# Shaping a nanobody against a bulb-type lectin domain

A loop tryptophan is the most distinctive residue of this site on a bulb-type lectin domain-containing protein from Otomorpha. The starting binder, a 122-residue nanobody, surrounds it with side chains from all three CDRs and the framework. Every effect on binding described here, like every structure, comes from computer prediction, not laboratory measurement.

Target sequence: MRRNFLSMDEKLRKGDFLLSNNGEYKAVFQEDGNIVVYGWKPVWRSNTAGQTNASVLIMQGDCNCVMYTHGRALWHTNTHNPNVKDCRLTLRNDGRLVVENDGAVVWSSTN

Starting nanobody: QVQLQESGGGSVQAGGSLKLSCAASGRSISDYLLGWFRQAPGQDREFVATINTRGGTRYADSVKGRFTISRDNAKNTGYLQMNSLKPEDTAVYYCAAVNLFTRSPPEDNLYWGQGTQVTVSS

Modelled complex:
């Protein structure tokens, strides 16, 4: 399924991607452990290349989006919140990757 | 593989019009973003226009209102209608196509044409 978002407790595995609703941007959790947003060229990355033991990127129920290897966090958005109602990781039509908590942006990829 | 061939370039006077075509072969472009880029002498290649798989379009500010990108998937061809041309539009125009729907890296699914010259004299 080619969605632009992950809901709470959903995950990306290596090779999985999100596709913006306008079809112009793709956020990939890559085999090398990097997360990269592509348009006509790369526009953002998590800078986790070389973390080849990374296994999963999870939009967690506590609203933190976390990349793990064997239960150890390698990268995260640092957006945990004890009073979460609805969170998602969204790839927007301008190529930004954001974490939204109940509709409000609480984290954004830079540029 | 996808091969792209531009046509329709040439010389025109300022205020004139040209229509560029980008004929694709090898694969259907229906799952591809199409784009036009241009490169003037001594300049970096710059974005001109793109049309997505659903027909949505986006333009560089310098060409908005004057240029129109379109596509005909049945003919496997993209187009750039260029109106009200100015001398600063003089460049080699490149068609590009990319498929973002695959699990492969976009670098493996990005294709460029060889370019067509557009010259606008004052």
């Amino acid at each position: 399924m080619r969605r632009n978002f992950l809901s709470m407790d959903e995950k990306l595995r290596k090779g999985d991607f999100l596709l913006s609703n306008n079809g112009e941007y793709k956020a990939v959790f890559q085999e090398d452990g990097n997360i990269v947003v592509y348009g006509w060229k790369p526009v953002w990355r998590s800078n986790t290349a070389g973390q080849t033991n990374a296994s999963v990127l999870i939009m967690q129920g506590d609203c933190n989006c976390v990349m793990y290897t064997h239960g150890r966090a390698l990268w995260h958005t640092n957006t945990h919140n004890p009073n979460v109602k609805d969170c998602r990781l969204t790839l927007r039509n301008d190529g930004r990757l954001v974490v939204e908590n109940d509709g409000a942006v609480v984290w954004s990829s830079t540029n | 593989q996808v091969q792209l061939q531009e046509s329709g370039g040439g010389s025109v006077q300022a205020g004139g019009s040209l229509k560029l075509s980008c004929a694709a072969s090898g694969r259907s472009i229906s799952d591809y973003l199409l784009g036009w880029f241009r490169q003037a002498p001594g300049q970096d290649r710059e974005f001109v226009a793109t049309i997505n798989t659903r027909g949505g379009t986006r333009y560089a500010d310098s060409v908005k209102g004057r240029f129109t990108i379109s596509r005909d998937n049945a003919k496997n061809t993209g187009y750039l209608q260029m109106n009200s041309l100015k001398p600063e539009d003089t460049a080699v125009y490149y068609c590009a196509a990319v498929n973002l729907f695959t699990r492969s890296p976009p670098e493996d699914n990005l294709y460029w044409g060889q370019g067509t010259q557009v010259t606008v004299s004052s």

Numbering runs sequentially along each chain and follows no antibody scheme. The tryptophan is target W40, contacted by binder L33, F37, T50, A96, V98 and L110. Binder CDR2 meets the target loop from N21 to E24, while CDR3 reaches strand residues including D16, L19, K26 and Y38. Each trial modifies the running best, initially the starting design, and is compared with it.

## Trial 1: N52K/L110N

With N52K/L110N, predicted binding is reduced. In CDR2, lysine keeps the asparagine's hydrogen bond to the target N22 backbone and also rests against E24. In CDR3, position 110 trades packing against target W40 for a hydrogen bond to its backbone. Lost nonpolar contact may be the cost, but the replacements are not tested separately. Neither is kept.

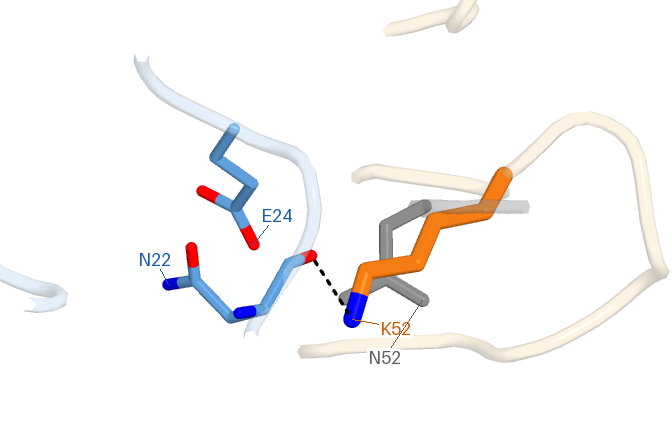
N52K near target N22 and E24, with the old side chain gray, the new one orange and target residues blue. Each close-up shows one of several predicted models, with close polar atoms joined by dashes; only those that persist from model to model count as bonds in the text.

## Trial 2: R58K/L100F

R58K/L100F gives a predicted gain. In CDR3, L100 touches target E24, Y25 and K26; phenylalanine keeps these, extends to L19, Y38 and G39, and makes a backbone hydrogen bond to K26. In CDR2, K58 preserves the salt bridge to target E24 and adds packing, while binder N52 gains a hydrogen bond to E24. A broad ring plausibly fills this patch more completely, though the credit belongs to the pair. Both enter the running best.

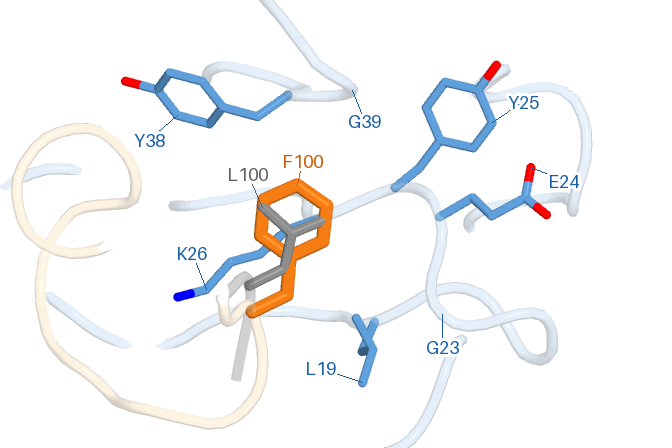
L100F among target L19, E24, Y25, K26, Y38 and G39.

## Trial 3: F100Q/R103S

F100Q/R103S, both in CDR3, produces a predicted loss. Glutamine hydrogen-bonds to the backbone of target E24, Y38 and G39, but gives up the ring's contact with L19 and Y25. Serine touches target F17 in place of arginine's contact with G15 and salt bridge to D16. The new polar bonds apparently cannot repay the lost packing and charge pairing, so the pair is dropped.

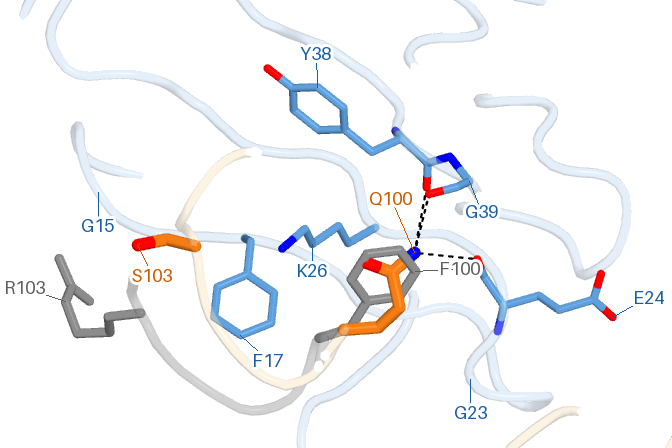
F100Q/R103S with target G15, F17, E24, K26, Y38 and G39.

## Trial 4: G35L/S104G

Predicted binding is reduced by G35L/S104G. In CDR1, G35 only grazes target W40, whereas leucine presses against it. Binder F47 also gains contact with W40, but T50 loses both its packing and its hydrogen bond there, suggesting that added bulk rearranges the pocket. In CDR3, G104 retains the backbone bond to target K26 and adds one to G15. The pair is not carried forward.

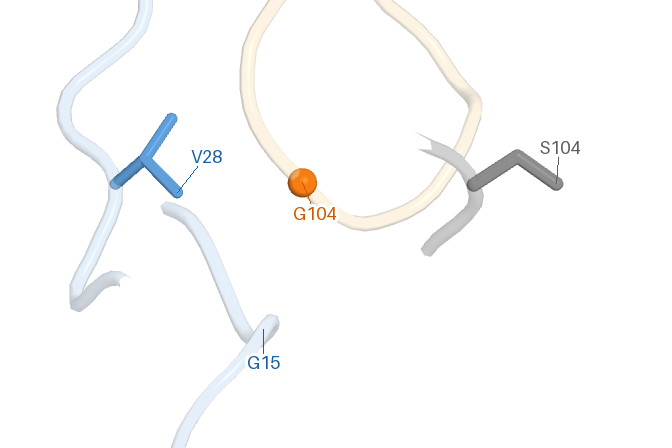
S104G near target G15 and V28, with the old binder laid onto the new pose.

## Trial 5: L33A

L33A alone causes a large predicted loss. This CDR1 leucine lies against target E24 and W40, and with alanine the complex has no reliable modelled arrangement. There are therefore no new contacts to interpret, but a methyl group is probably too small to support the tryptophan. Leucine stays.

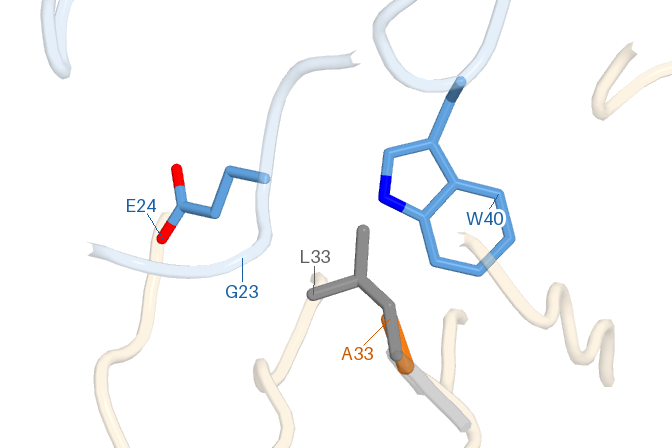
L33A beside target G23, E24 and W40.

## Trial 6: V98I/P105N

Predicted binding is improved by V98I/P105N, both in CDR3. Isoleucine contacts target W40 as valine does, with an extra carbon that may tighten the fit. P105 has no consistent target contact, and asparagine only brushes Q30 and Y38, although removing proline could let the loop settle differently. The contacts do not reveal which matters more. Both join the running best.

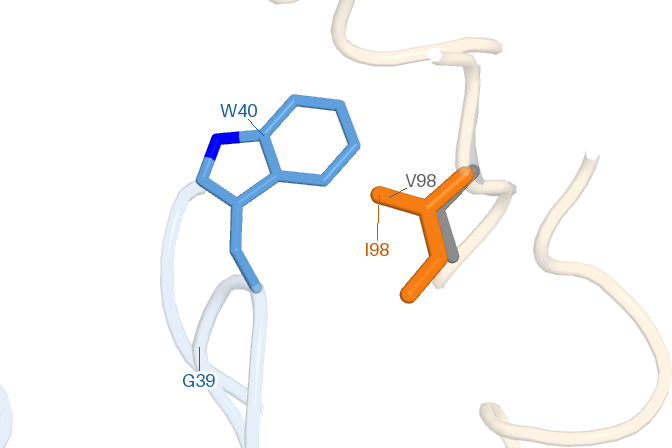
V98I next to target G39 and W40.

## Trial 7: L33V

L33V leaves predicted binding essentially unchanged. Valine still meets target W40 but loses leucine's contacts with G23 and E24. Set beside the alanine result, this suggests that position 33 mainly needs enough hydrophobic bulk to reach the tryptophan. The running best keeps leucine.

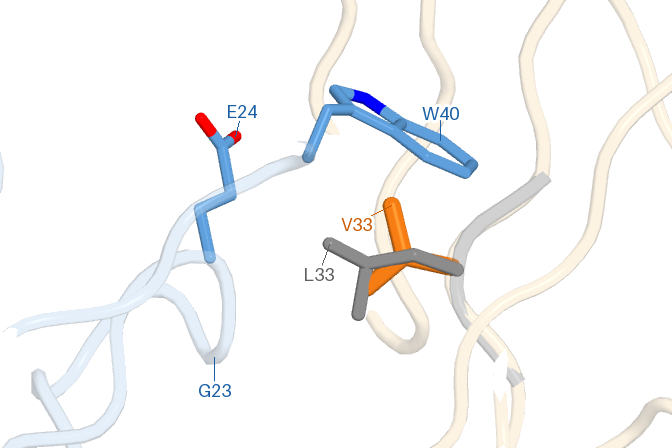
L33V with target G23, E24 and W40.

## Trial 8: L34K/F101H

For L34K/F101H, predicted binding is about the same. CDR1 position 34 is only marginally in contact with target W40 as either residue. In CDR3, F101 rests against target R2 and L19, while histidine merely skims F17 and L19. That packing seems dispensable, although new contacts, such as binder R103 bonding to the target K14 backbone, may compensate. Neither replacement is adopted.

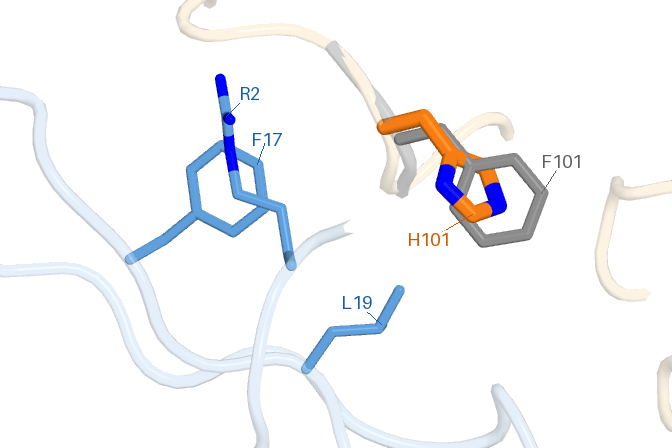
F101H near target R2, F17 and L19.

## Trial 9: G35V/F100N

G35V/F100N brings a large predicted loss, and the binder can no longer be placed with confidence. Valine adds a branched side chain where glycine just reaches target W40, while asparagine removes the ring spanning target L19, Y25, Y38 and their neighbours. Crowding, lost packing or both could be responsible. The pair is discarded.

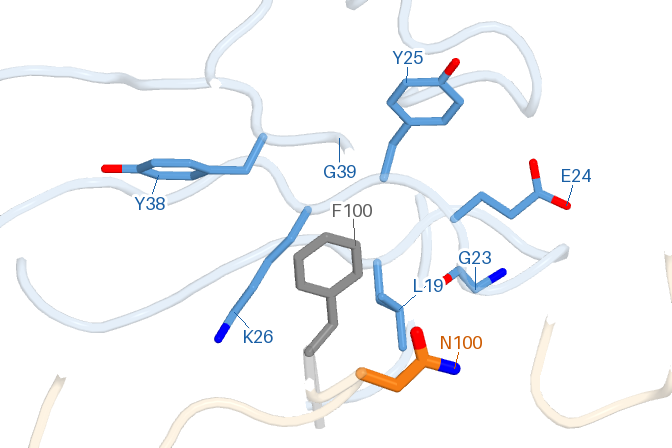
F100N, laid onto the earlier design's pose, with target L19, E24, Y25, K26 and Y38.

## Trial 10: E107N

E107N makes no clear difference to predicted binding. The CDR3 glutamate leans on target Y38; asparagine makes only faint contact, while binder N105 gains a hydrogen bond to that tyrosine. Negative charge appears unnecessary at 107, but with no advantage from the replacement, glutamate remains.

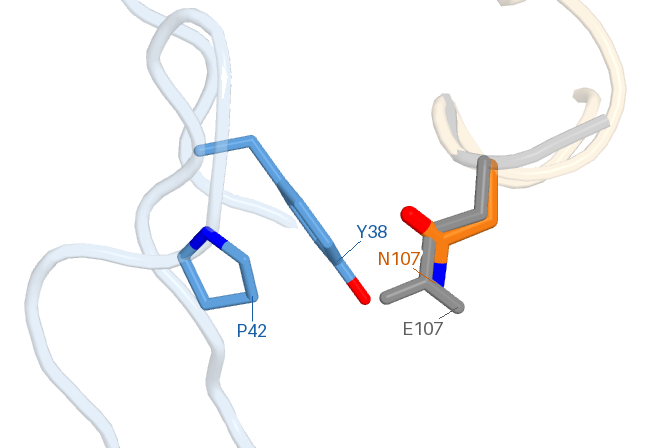
E107N beside target Y38 and P42.

## Trial 11: F101N/L110K

Predicted binding holds steady with F101N/L110K. N101 keeps phenylalanine's contacts with target R2 and L19, again suggesting that 101 needs no large hydrophobic ring. K110 preserves leucine's packing against target W40 and adds a hydrogen bond to its backbone. Lysine's long hydrocarbon stem may supply what asparagine lacks in trial 1. The running best is unaltered.

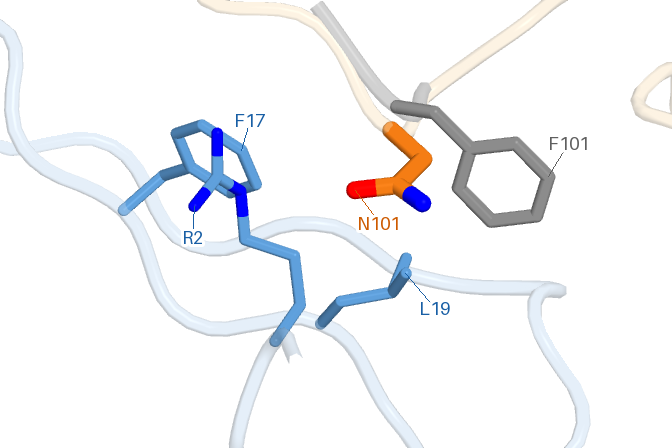
F101N with target R2, F17 and L19.

## Trial 12: L33K

The result of L33K is a predicted loss. Lysine still touches target W40, and replaces leucine's packing against G23 and E24 with a salt bridge to E24 and a hydrogen bond to its backbone. However, binder K58 loses its own salt bridge to E24, and N52 loses packing there. The new charge seems to displace an existing partner while making the pocket more polar. It is not kept.

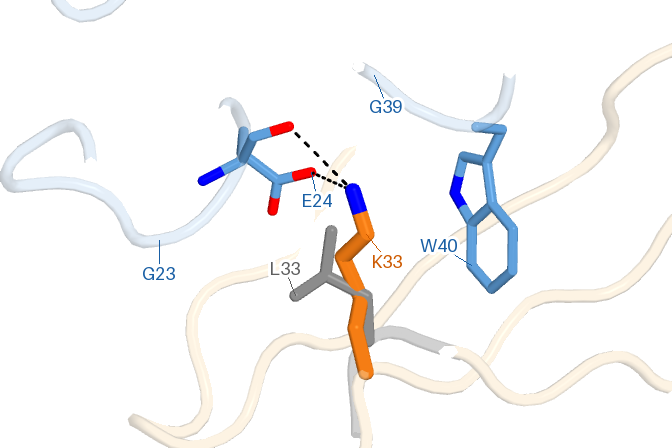
L33K among target G23, E24, G39 and W40.

## Trial 13: L34E/I98R

L34E/I98R reduces predicted binding. Position 34 remains at the fringe of target W40. Arginine at 98 keeps isoleucine's contact with W40 and adds hydrogen bonds to the G39 and W40 backbone, but binder N52 and S104 lose their bonds to target N22 and K26. The long side chain may shift the binder, or the glutamate may disturb the nanobody's core. Both are left behind.

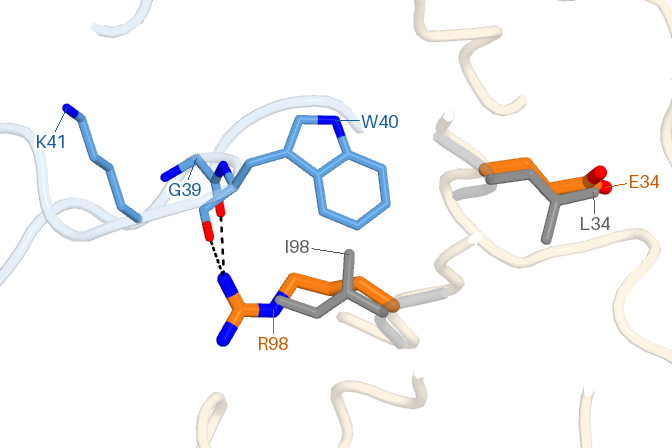
L34E/I98R near target G39, W40 and K41.

## Trial 14: A96M/I98Q

A large predicted loss follows from A96M/I98Q. In CDR3, A96 and I98 both sit against target W40, whereas methionine and glutamine hardly reach it. Binder L33 also loses contact with E24 and W40, and T50 loses its hydrogen bond to W40. Extra bulk at 96, polarity at 98 or both probably unseat the tryptophan. The running best stands.

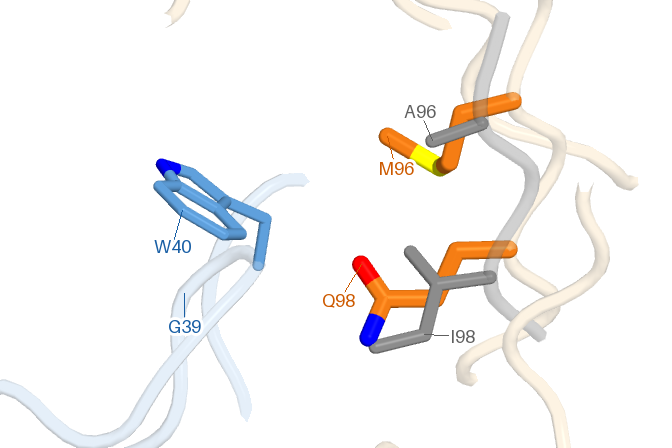
A96M/I98Q beside target G39 and W40.

## Trial 15: T50S/F100S

With T50S/F100S, predicted binding is sharply reduced. In CDR2, serine still touches target W40 but lacks threonine's hydrogen bond to it. S100 keeps contact with target L19 and bonds to the G23 backbone, yet abandons the rest of the ring's patch. Each replacement removes an interaction, so either could contribute, and neither is retained.

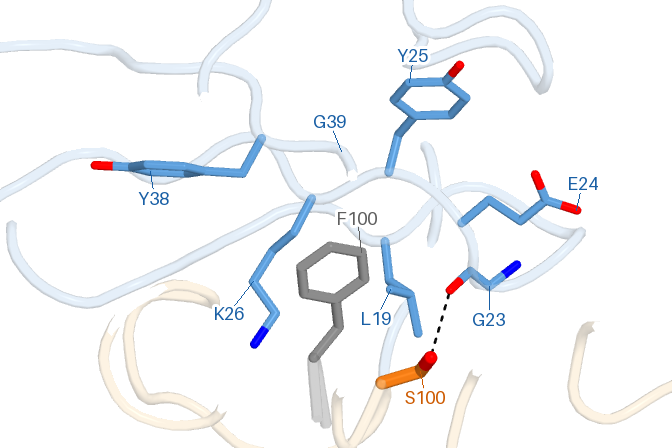
F100S with target L19, G23, E24, Y25, K26 and Y38.

## Trial 16: T50D/N105L

T50D/N105L is roughly neutral for predicted binding. Aspartate preserves threonine's hydrogen bond and packing with target W40, but brings a negative charge close to E24. Leucine at 105 turns a glancing contact with target Q30 into firmer packing. Both may be tolerated, or a gain may offset repulsion. The pair is not taken up.

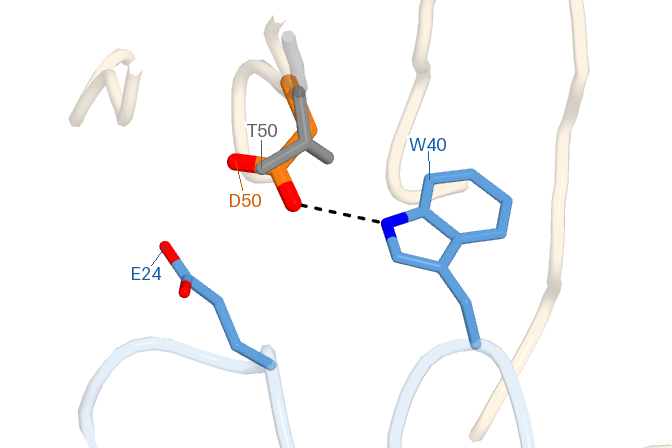
T50D near target E24 and W40.

## Trial 17: S104G

S104G on its own yields a predicted gain. Glycine keeps serine's backbone bond to target K26 and adds a backbone-to-backbone bond with G15. Binder R103 gains a hydrogen bond to the K14 backbone, N105 bonds to Y38, and P106 meets K26, although F100 loses its backbone bond to K26. Glycine's small size and flexibility may let CDR3 lie closer. This points to G35L as the liability in trial 4, though the background differs. S104G is kept.

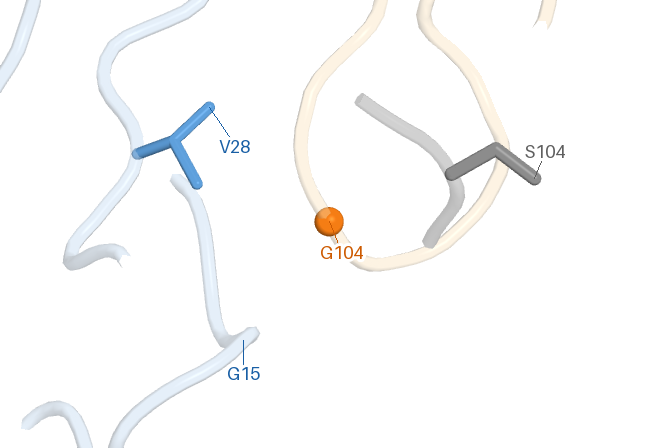
S104G beside target G15 and V28.

## What this target wants from a binder

The best design overall carries R58K/V98I/L100F/S104G/P105N. Its predicted binding is greatly improved over the start, and its interface is modelled with confidence.

Final nanobody: QVQLQESGGGSVQAGGSLKLSCAASGRSISDYLLGWFRQAPGQDREFVATINTRGGTKYADSVKGRFTISRDNAKNTGYLQMNSLKPEDTAVYYCAAINFFTRGNPEDNLYWGQGTQVTVSS

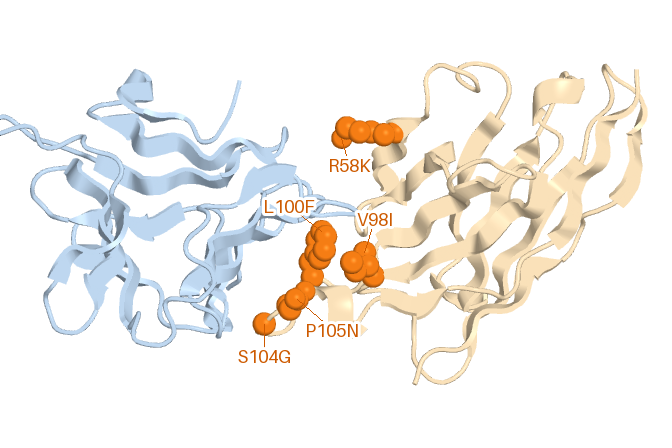
The final complex, with the target pale blue, the binder pale orange and side chains that differ from the start as orange spheres.

The predictions favor a snug, mostly nonpolar pocket around target W40. Binder position 33 suits leucine or valine, 98 suits isoleucine, and 50 appears to want a hydrogen-bonding side chain. F37 and L110 complete the pocket, with small residues at 35 and 96.

Beside it, the predictions favor phenylalanine at binder 100, spread across target L19, Y25, Y38 and their neighbours. Binder K58 pairs with target E24, R103 pairs with D16, and glycine at 104 allows backbone bonding to G15 and K26. Binder positions 101, 105 and 107 look more permissive.

Avoid alanine or lysine at binder 33. On the weaker evidence of paired replacements, also avoid added bulk at 35 or 96 and polar side chains at 98 or 100. In these predictions, extra hydrogen bonds and salt bridges tend not to pay when they cost existing packing or displace an established partner.